# Exploring substitutions in a nanobody against alkylmercury lyase

The target is alkylmercury lyase from Actinomycetota, possibly a single domain of it: MIEVLYFDGCPSHEVFMPRLRALLDAAGIEDPIHEQAVETDVDAQAHRFLGSPTLRIDGVDVDPTAAHPTDYGLQCRLYPTPDGVRGTPPDEWILAALQRRGAALTAD

The starting nanobody, numbered sequentially like the target: QLQLVESGGGLVQAGGSLRLSCTASGSVIFMGWFRQGPGKEREFVAYIRVSSGSTYYADSVKGRFTISRDNAKNTLYLQMNSLKSEDTAVYYCAAVQSYYDLNQVWGKGTRVTVSS

Backbone model:
Amino acid sequence: MIEVLYFDGCPSHEVFMPRLRALLDAAGIEDPIHEQAVETDVDAQAHRFLGSPTLRIDGVDVDPTAAHPTDYGLQCRLYPTPDGVRGTPPDEWILAALQRRGAALTAD
Amino acid sequence: QLQLVESGGGLVQAGGSLRLSCTASGSVIFMGWFRQGPGKEREFVAYIRVSSGSTYYADSVKGRFTISRDNAKNTLYLQMNSLKSEDTAVYYCAAVQSYYDLNQVWGKGTRVTVSS
């Protein structure tokens, strides 16, 4: 399941969605992208929402360090990559998560 | 427009300590430290989210480095303890001003040299 959590009006979410579709298409993945708007701070806590956009592939955040921060809220997501802070996850993290998905499907 | 001024770099023996500072000239939502060692790619060190005070560290510095911020002075600190030769780098302060424009502003860097 490919899931994007966002808050309505987030510019990073708006630019992210076509890029994500292009990456999935290039990887031969036809799965639909399930978008979930996060509307309240209560929802942000319930979803463990670190900020918009959040991408989860089979329930796992594409940021390999996402389990560490716990500052959930209606806010922009900050992705601290080696090249700097980004508002969307880098392609290599997304591609790595898709590869782990393939490995998980074949492993016990 | 936003200016970041780093200070505190220098020469220190392995096992020693240094404290880096970075002062921002205006409002920021995020501040962090990155570093670039000789012949290496720039790498993330630590960051702080200004609104919540939440911090995050690269694995290579956990337990040795502490990031903190003085909100009244708009100043970011990096306390570096138990320094190793592999910590030798130019350390860059970085900041983001707005949730709607996540372009980073970078400082000019401060050099840290750890001698054996």

Every structure and binding effect described here is computed rather than measured.

## Step 1: Y47T/Q104E

The starting nanobody is our baseline. Its Tyr47 becomes threonine and its Gln104 becomes glutamate. Their original contacts are unknown, because this design cannot be placed reliably on the target.

With Y47T/Q104E in place, predicted binding is worse than the baseline's. The variant has no dependable placement either, so contacts offer no explanation. The baseline stays.

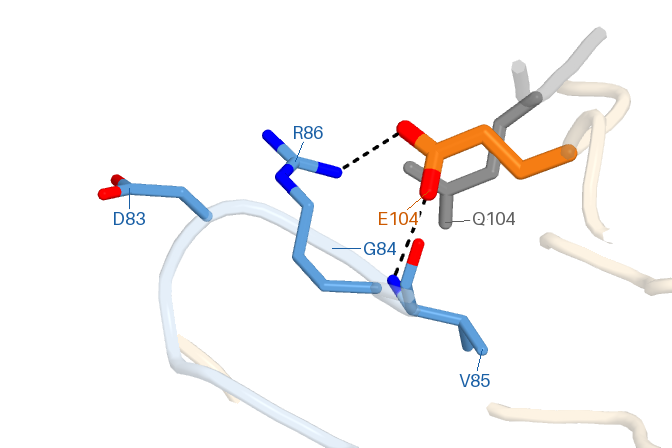
Q104E near target Asp83 through Arg86, with the old side chain gray, the new one orange and target residues blue. Here and below, any dashes link polar atoms that lie close in one sampled model; the text goes by what most predictions agree on, which may be fewer bonds.

## Step 2: V96M/Y99M

Flexible methionines replace the binder's Val96 and Tyr99, whose contacts are likewise unknown.

The pair seems not to matter for computed binding and is dropped. How the nanobody sits remains uncertain.

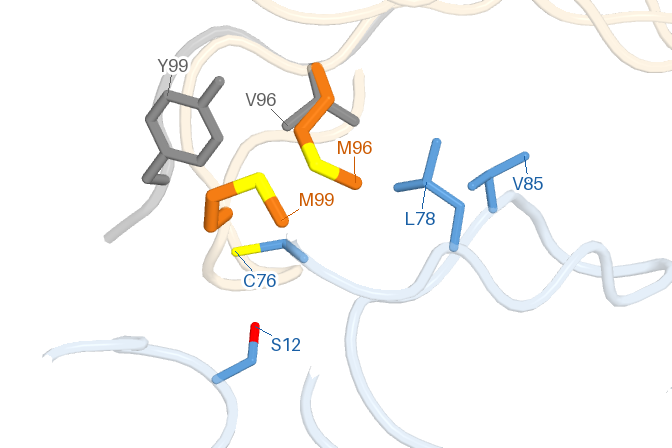
V96M/Y99M near target Ser12, Cys76, Leu78 and Val85, with the old binder laid onto the new pose.

## Step 3: F30W/Q104L

Binder Phe30 grows to tryptophan, and Gln104 becomes nonpolar leucine. Neither original residue has an established partner.

The predicted verdict is detrimental, and the baseline stays. Without a trustworthy structure, we cannot say which substitution is responsible.

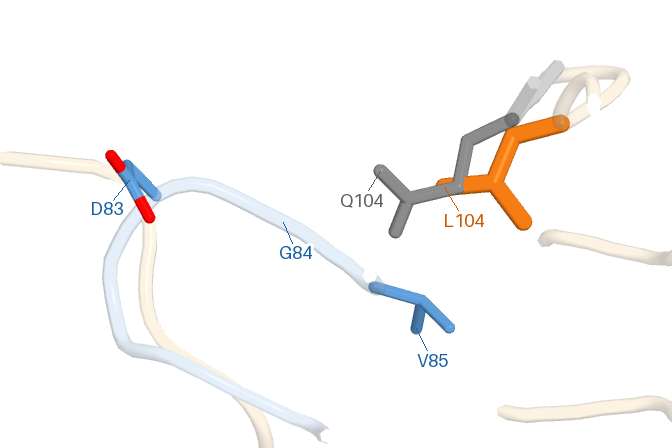
Q104L beside target Asp83, Gly84 and Val85.

## Step 4: Y56F

Binder Tyr56, also without known contacts, loses its hydroxyl group.

Following Y56F, the target is expected to be bound about as well as by the baseline. Phe56 can now be located against target His68, Pro69 and Pro80. Aromatic rings often sit well on prolines, but no clear advantage results here, and the substitution is not kept.

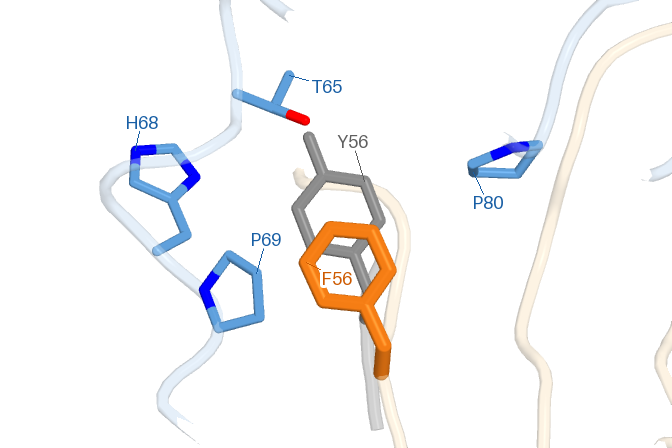
Y56F among target Thr65, His68, Pro69 and Pro80.

## Step 5: Q104N

Binder Gln104, its partners still undefined, is shortened by one methylene group while keeping its amide.

With Q104N in place, the target is predicted to be engaged better than by the baseline. Asn104 rests on target Gly84 and hydrogen bonds to the backbone of Val85. A short amide plausibly suits this loop, where glycine leaves the main chain easy to approach. This variant becomes the baseline.

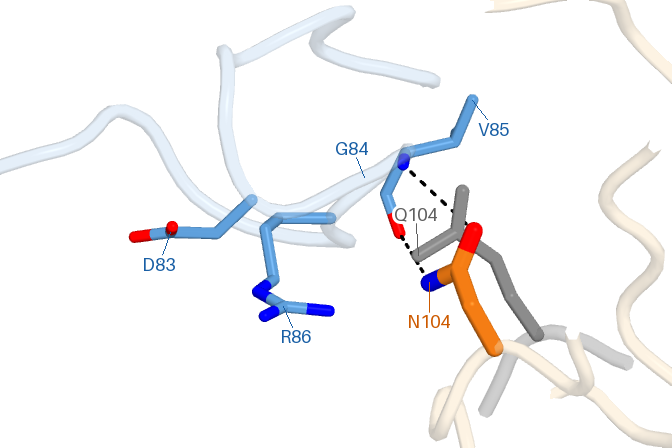
Q104N beside target Asp83, Gly84, Val85 and Arg86.

## Step 6: F30V/Y56F

Binder Phe30, which touches target Val85, shrinks to valine. Binder Tyr56, which hydrogen bonds to target Thr65 and lies against Pro69 and Pro80, becomes phenylalanine.

The pair seems to help predicted binding greatly, and both substitutions join the baseline. Val30 meets target Leu78, while Phe56 keeps both prolines without the hydrogen bond. Binder Tyr47 gains target Val85, and binder Leu102 gains packing against Arg86 and Gly87. Contacts from binder Glu41 to target Pro82 and binder Ser54 to target Asp71 disappear.

A smaller residue 30 may let the nanobody settle differently. However, F30V is untested alone and Y56F was neutral on an earlier baseline, so the credit belongs to the pair.

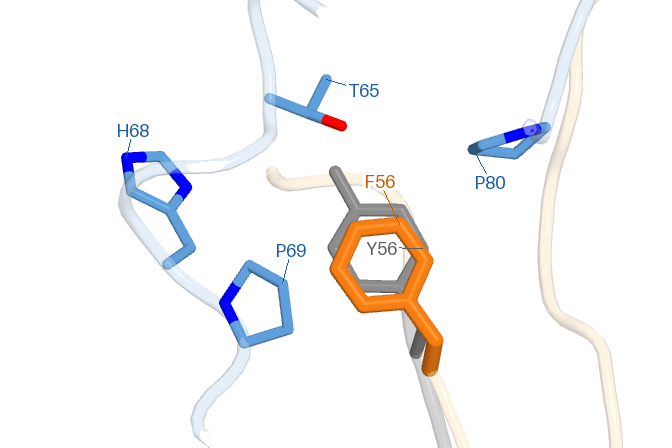
Y56F with target Thr65, His68, Pro69 and Pro80.

## Step 7: N104Q

Binder Asn104, which contacts target Gly84 and the Val85 backbone, reverts to glutamine.

The computed verdict is detrimental, so asparagine stays. Gln104 retains both interactions and even adds packing against Val85, so contacts alone do not explain the loss. Perhaps the longer, more flexible chain pays more to hold the same hydrogen bond.

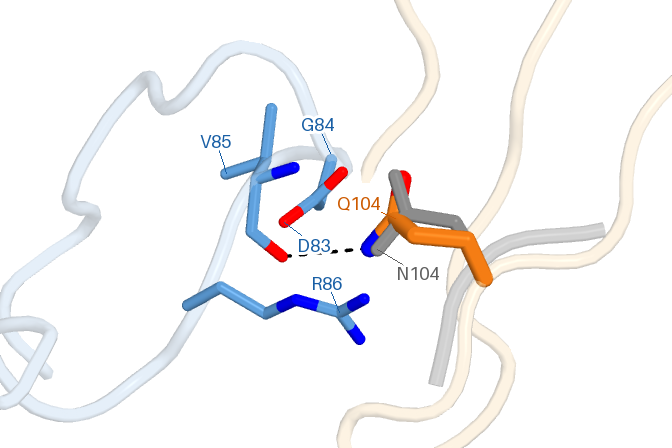
N104Q alongside target Asp83 through Arg86.

## Step 8: R49G/L102R

Binder Arg49, which lies against target Gln75 and Leu78 and hydrogen bonds to the Cys76 backbone, becomes glycine. Binder Leu102 becomes arginine; the leucine touches target Arg86 and Gly87, and its backbone hydrogen bonds to Arg86.

Following R49G/L102R, binding is expected to be far worse, and the pair is discarded. The nanobody can no longer be placed reliably. Removing a well-connected side chain could be responsible, as could putting a positive charge beside target Arg86.

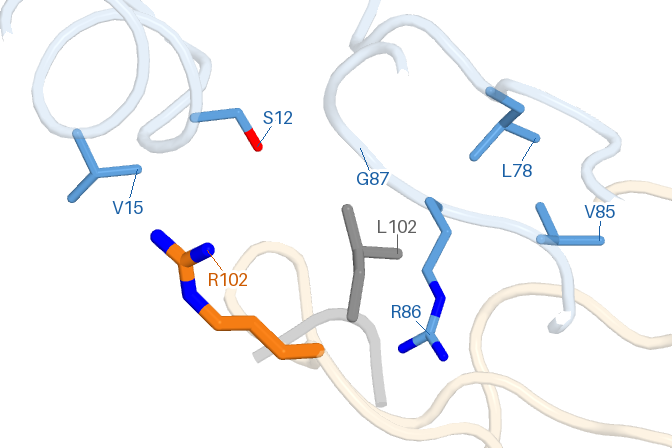
L102R near target Leu78, Val85, Arg86 and Gly87, with the variant laid onto the earlier design's pose.

## Step 9: Y100M/L102I

Binder Tyr100, which touches Pro11 in a target helix, becomes methionine. Binder Leu102, against target Arg86 and Gly87, becomes isoleucine.

With both in place, modelled binding roughly matches the baseline's, and neither is kept. Both new residues preserve the packing. The backbone hydrogen bond to Arg86 goes, while binder Asn104 adds packing against target Val85. Hydrophobic replacements appear able to do similar work here.

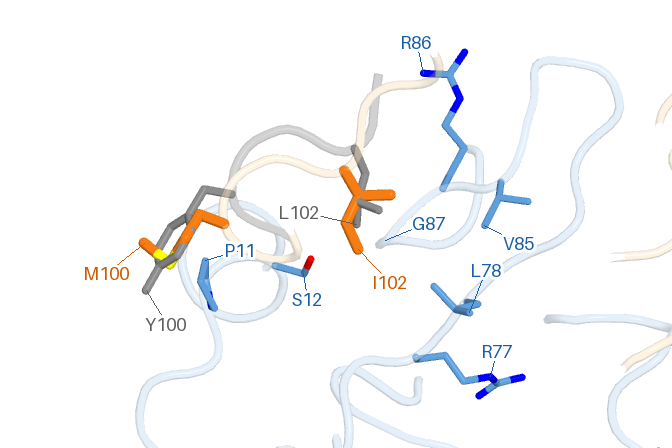
Y100M/L102I near target Pro11, Leu78, Arg86 and Gly87.

## Step 10: Q97R/N104Q

Binder Gln97, which has no lasting target contact, becomes arginine. Binder Asn104, at target Gly84 and Val85, becomes glutamine.

This combination seems to hurt computed binding severely and is dropped. Arg97 finds no stable partner, Gln104 keeps the existing interactions, and binder Leu102 loses its packing against target Arg86. Step 7 suggests that glutamine contributes, but the size of the loss is not well explained.

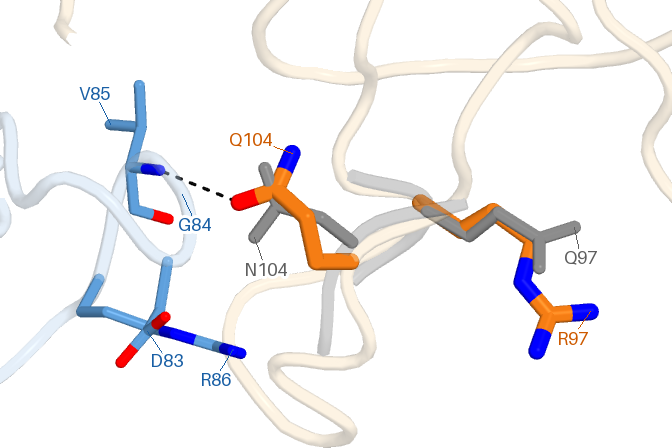
Q97R/N104Q with target Asp83 through Arg86.

## Step 11: R49Q/V96L

Glutamine replaces binder Arg49, the partner of target Gln75, Cys76 and Leu78. Leucine replaces binder Val96, which only grazes target Val85.

The prediction is unfavorable, and the baseline stays. Gln49 holds only Leu78, and Leu96 merely brushes target Val85 through Gly87. Binder Arg42 gains a salt bridge to target Asp83 and binder Phe44 reaches Val85, but binder Leu102 loses its packing against Arg86 and Gly87. The gains apparently cannot offset the losses at binder positions 49 and 102.

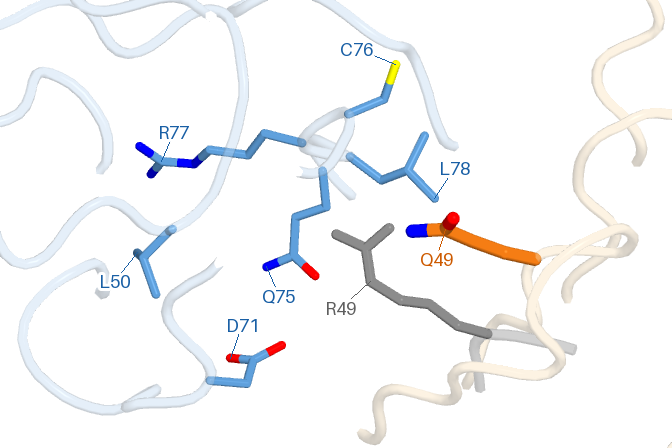
R49Q near target Asp71, Gln75, Cys76 and Leu78.

## Step 12: N103E

Binder Asn103, which hydrogen bonds to target Arg86, becomes glutamate.

Following N103E, predicted binding is about the same, and the baseline is unchanged. Glu103 makes no persistent contact, and binder Leu102 stops packing against Arg86. Placing opposite charges near each other does not guarantee a salt bridge.

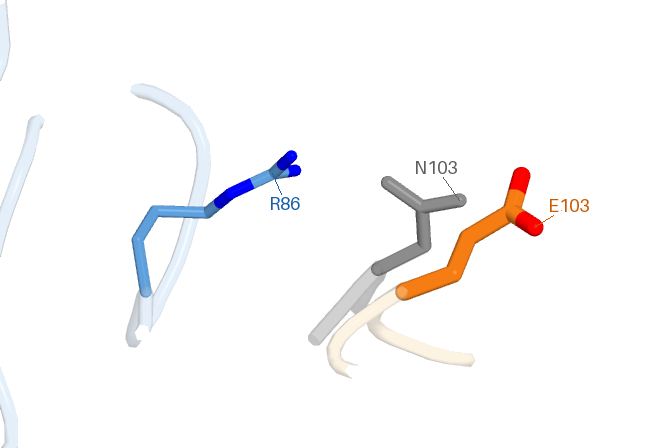
N103E with target Arg86.

## Step 13: Q97R/L102F

Binder Gln97, still without a stable partner, becomes arginine. Binder Leu102, at target Arg86 and Gly87, becomes phenylalanine.

With Q97R/L102F in place, the target is predicted to be engaged better, and both substitutions enter the baseline. Phe102 lacks the backbone hydrogen bond but spans target Leu78, Val85, Arg86 and Gly87. Binder Ser54 also regains target Asp71. The ring's broader hydrophobic coverage is a plausible cause, since Arg97 holds no contact, though the two substitutions are not tested separately.

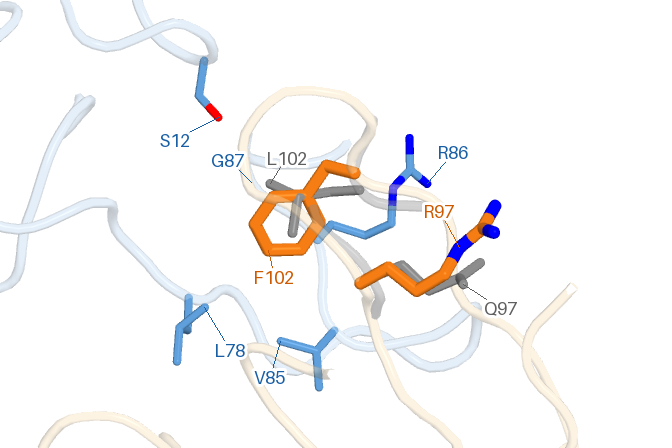
Q97R/L102F with target Leu78, Val85, Arg86 and Gly87.

## Step 14: F102I/N104Q

Binder Phe102, covering target Leu78 and Val85 through Gly87, becomes isoleucine. Binder Asn104, at target Gly84 and Val85, becomes glutamine.

The pair seems to weaken modelled binding sharply and is rejected. Ile102 loses Val85 but keeps the other partners, while Gln104 retains its interactions and adds Val85 packing. Losing the ring may compound the glutamine penalty seen in step 7.

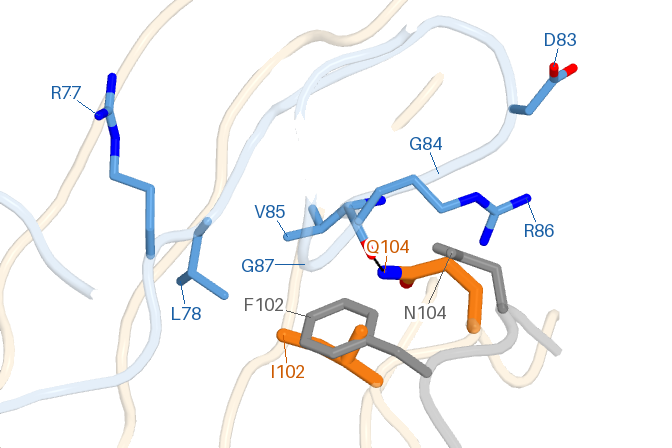
F102I/N104Q near target Leu78 and Asp83 through Gly87.

## Step 15: Y47E/R49S

Binder Tyr47, nestled against target Leu78, Pro80 and Val85, becomes glutamate. Binder Arg49, which now forms a salt bridge with target Asp71 besides contacting Gln75, Cys76 and Leu78, becomes serine.

The computed verdict is strongly detrimental, so the baseline stays. No reliable placement remains. A carboxylate probably suits the hydrophobic patch poorly, and serine has neither arginine's reach nor its charge.

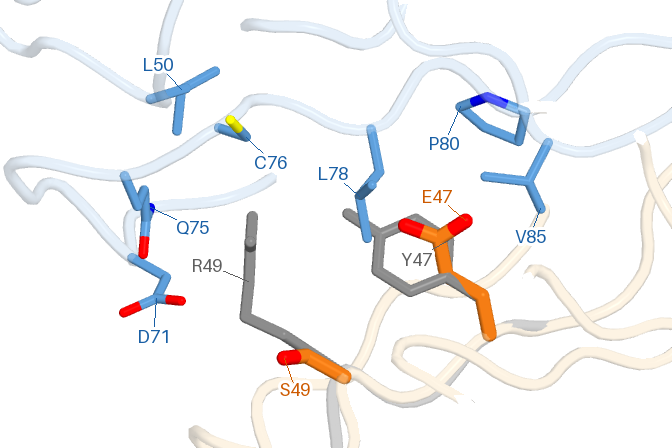
Y47E/R49S near target Asp71, Gln75, Leu78, Pro80 and Val85.

## Step 16: Y47W/F102I

Binder Tyr47 becomes tryptophan and Phe102 becomes isoleucine. Both original rings touch target Leu78 and Val85, with the first also reaching Pro80 and the second Arg86 and Gly87.

Following Y47W/F102I, the target is expected to be bound far worse, and neither substitution is kept. Trp47 retains tyrosine's partners and adds target Tyr79, but Ile102 holds only Arg86. Target Val85 gains packing from binder Val96 and Asn104 while losing Val30. The bulkier tryptophan may shift the interface in a way isoleucine cannot follow.

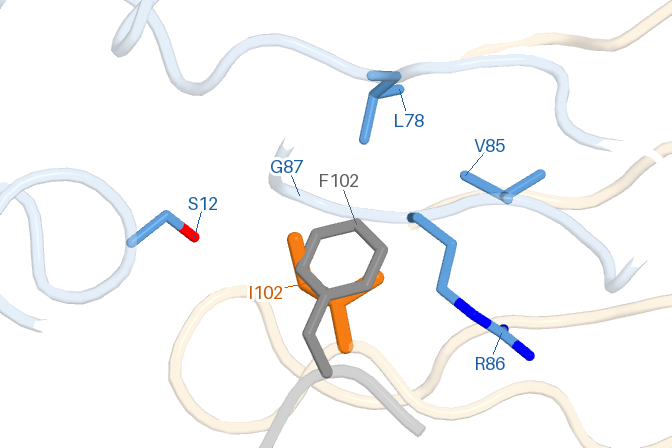
F102I among target Ser12, Leu78, Val85, Arg86 and Gly87.

## Step 17: N104L

Binder Asn104, resting on target Gly84 and bonded to the Val85 backbone, becomes leucine, which is similarly branched but nonpolar.

With N104L in place, predicted binding is far worse, so asparagine stays. Leu104 still touches Gly84, but the hydrogen bond is gone. Binder Val30, Phe34 and Tyr47 all lose target Val85, with Phe34 meeting target Pro82 instead. The hydrogen bond may therefore position this loop for several other side chains.

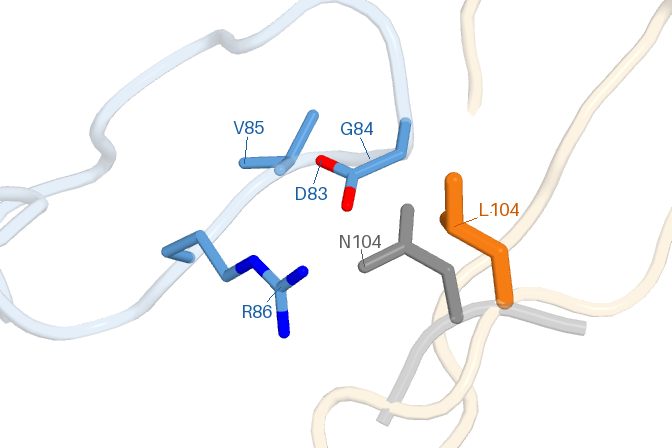
N104L beside target Asp83 through Arg86.

## Step 18: Y47F/R49N

Binder Tyr47, on target Leu78, Pro80 and Val85, loses its hydroxyl. Binder Arg49, which engages target Asp71, Gln75, Cys76 and Leu78, becomes asparagine.

The pair seems to hurt predicted binding greatly and is dropped. Phe47 preserves the ring's contacts, whereas Asn49 keeps only Leu78, and binder Ser54 loses its packing against target Asp71. This points toward the missing arginine, although a role for the hydroxyl cannot be excluded.

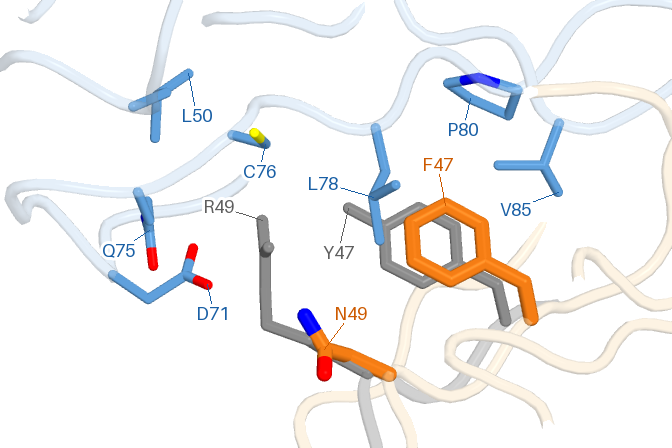
Y47F/R49N near target Asp71, Gln75, Cys76, Leu78 and Pro80.

## What the target wants from a binder

The best design is the baseline from step 13, carrying F30V/Y56F/Q97R/L102F/Q104N. It has a confidently modelled interface and is predicted to bind far better than the starting nanobody.

Its sequence: QLQLVESGGGLVQAGGSLRLSCTASGSVIVMGWFRQGPGKEREFVAYIRVSSGSTFYADSVKGRFTISRDNAKNTLYLQMNSLKSEDTAVYYCAAVRSYYDFNNVWGKGTRVTVSS

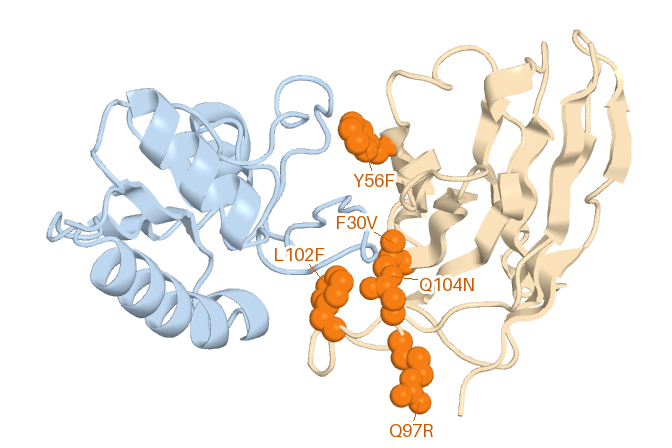
The final complex, with the target pale blue, the binder pale orange and side chains that differ from the start as orange spheres.

The predictions favor hydrophobic cover over target Leu78 and Val85, supplied by the binder's compact Val30 and aromatic Tyr47 and Phe102. Binder Phe34, Phe44, Phe56 and Trp106 extend this cover along the target's loops, while binder Tyr99 and Tyr100 reach target Cys76 and Pro11.

They also favor two polar anchors. Binder position 49 appears to need arginine's length and charge to reach target Asp71 and the Cys76 backbone, though it is only varied in pairs. Position 104 prefers asparagine's short amide against the target Val85 backbone, a preference supported by single substitutions.

Binder positions 100 and 103 look more tolerant, and Arg97 has no demonstrated role. The predictions discourage shortening Arg49, making residue 104 longer or nonpolar, giving up the ring at 102, and introducing charge at 47 or 102.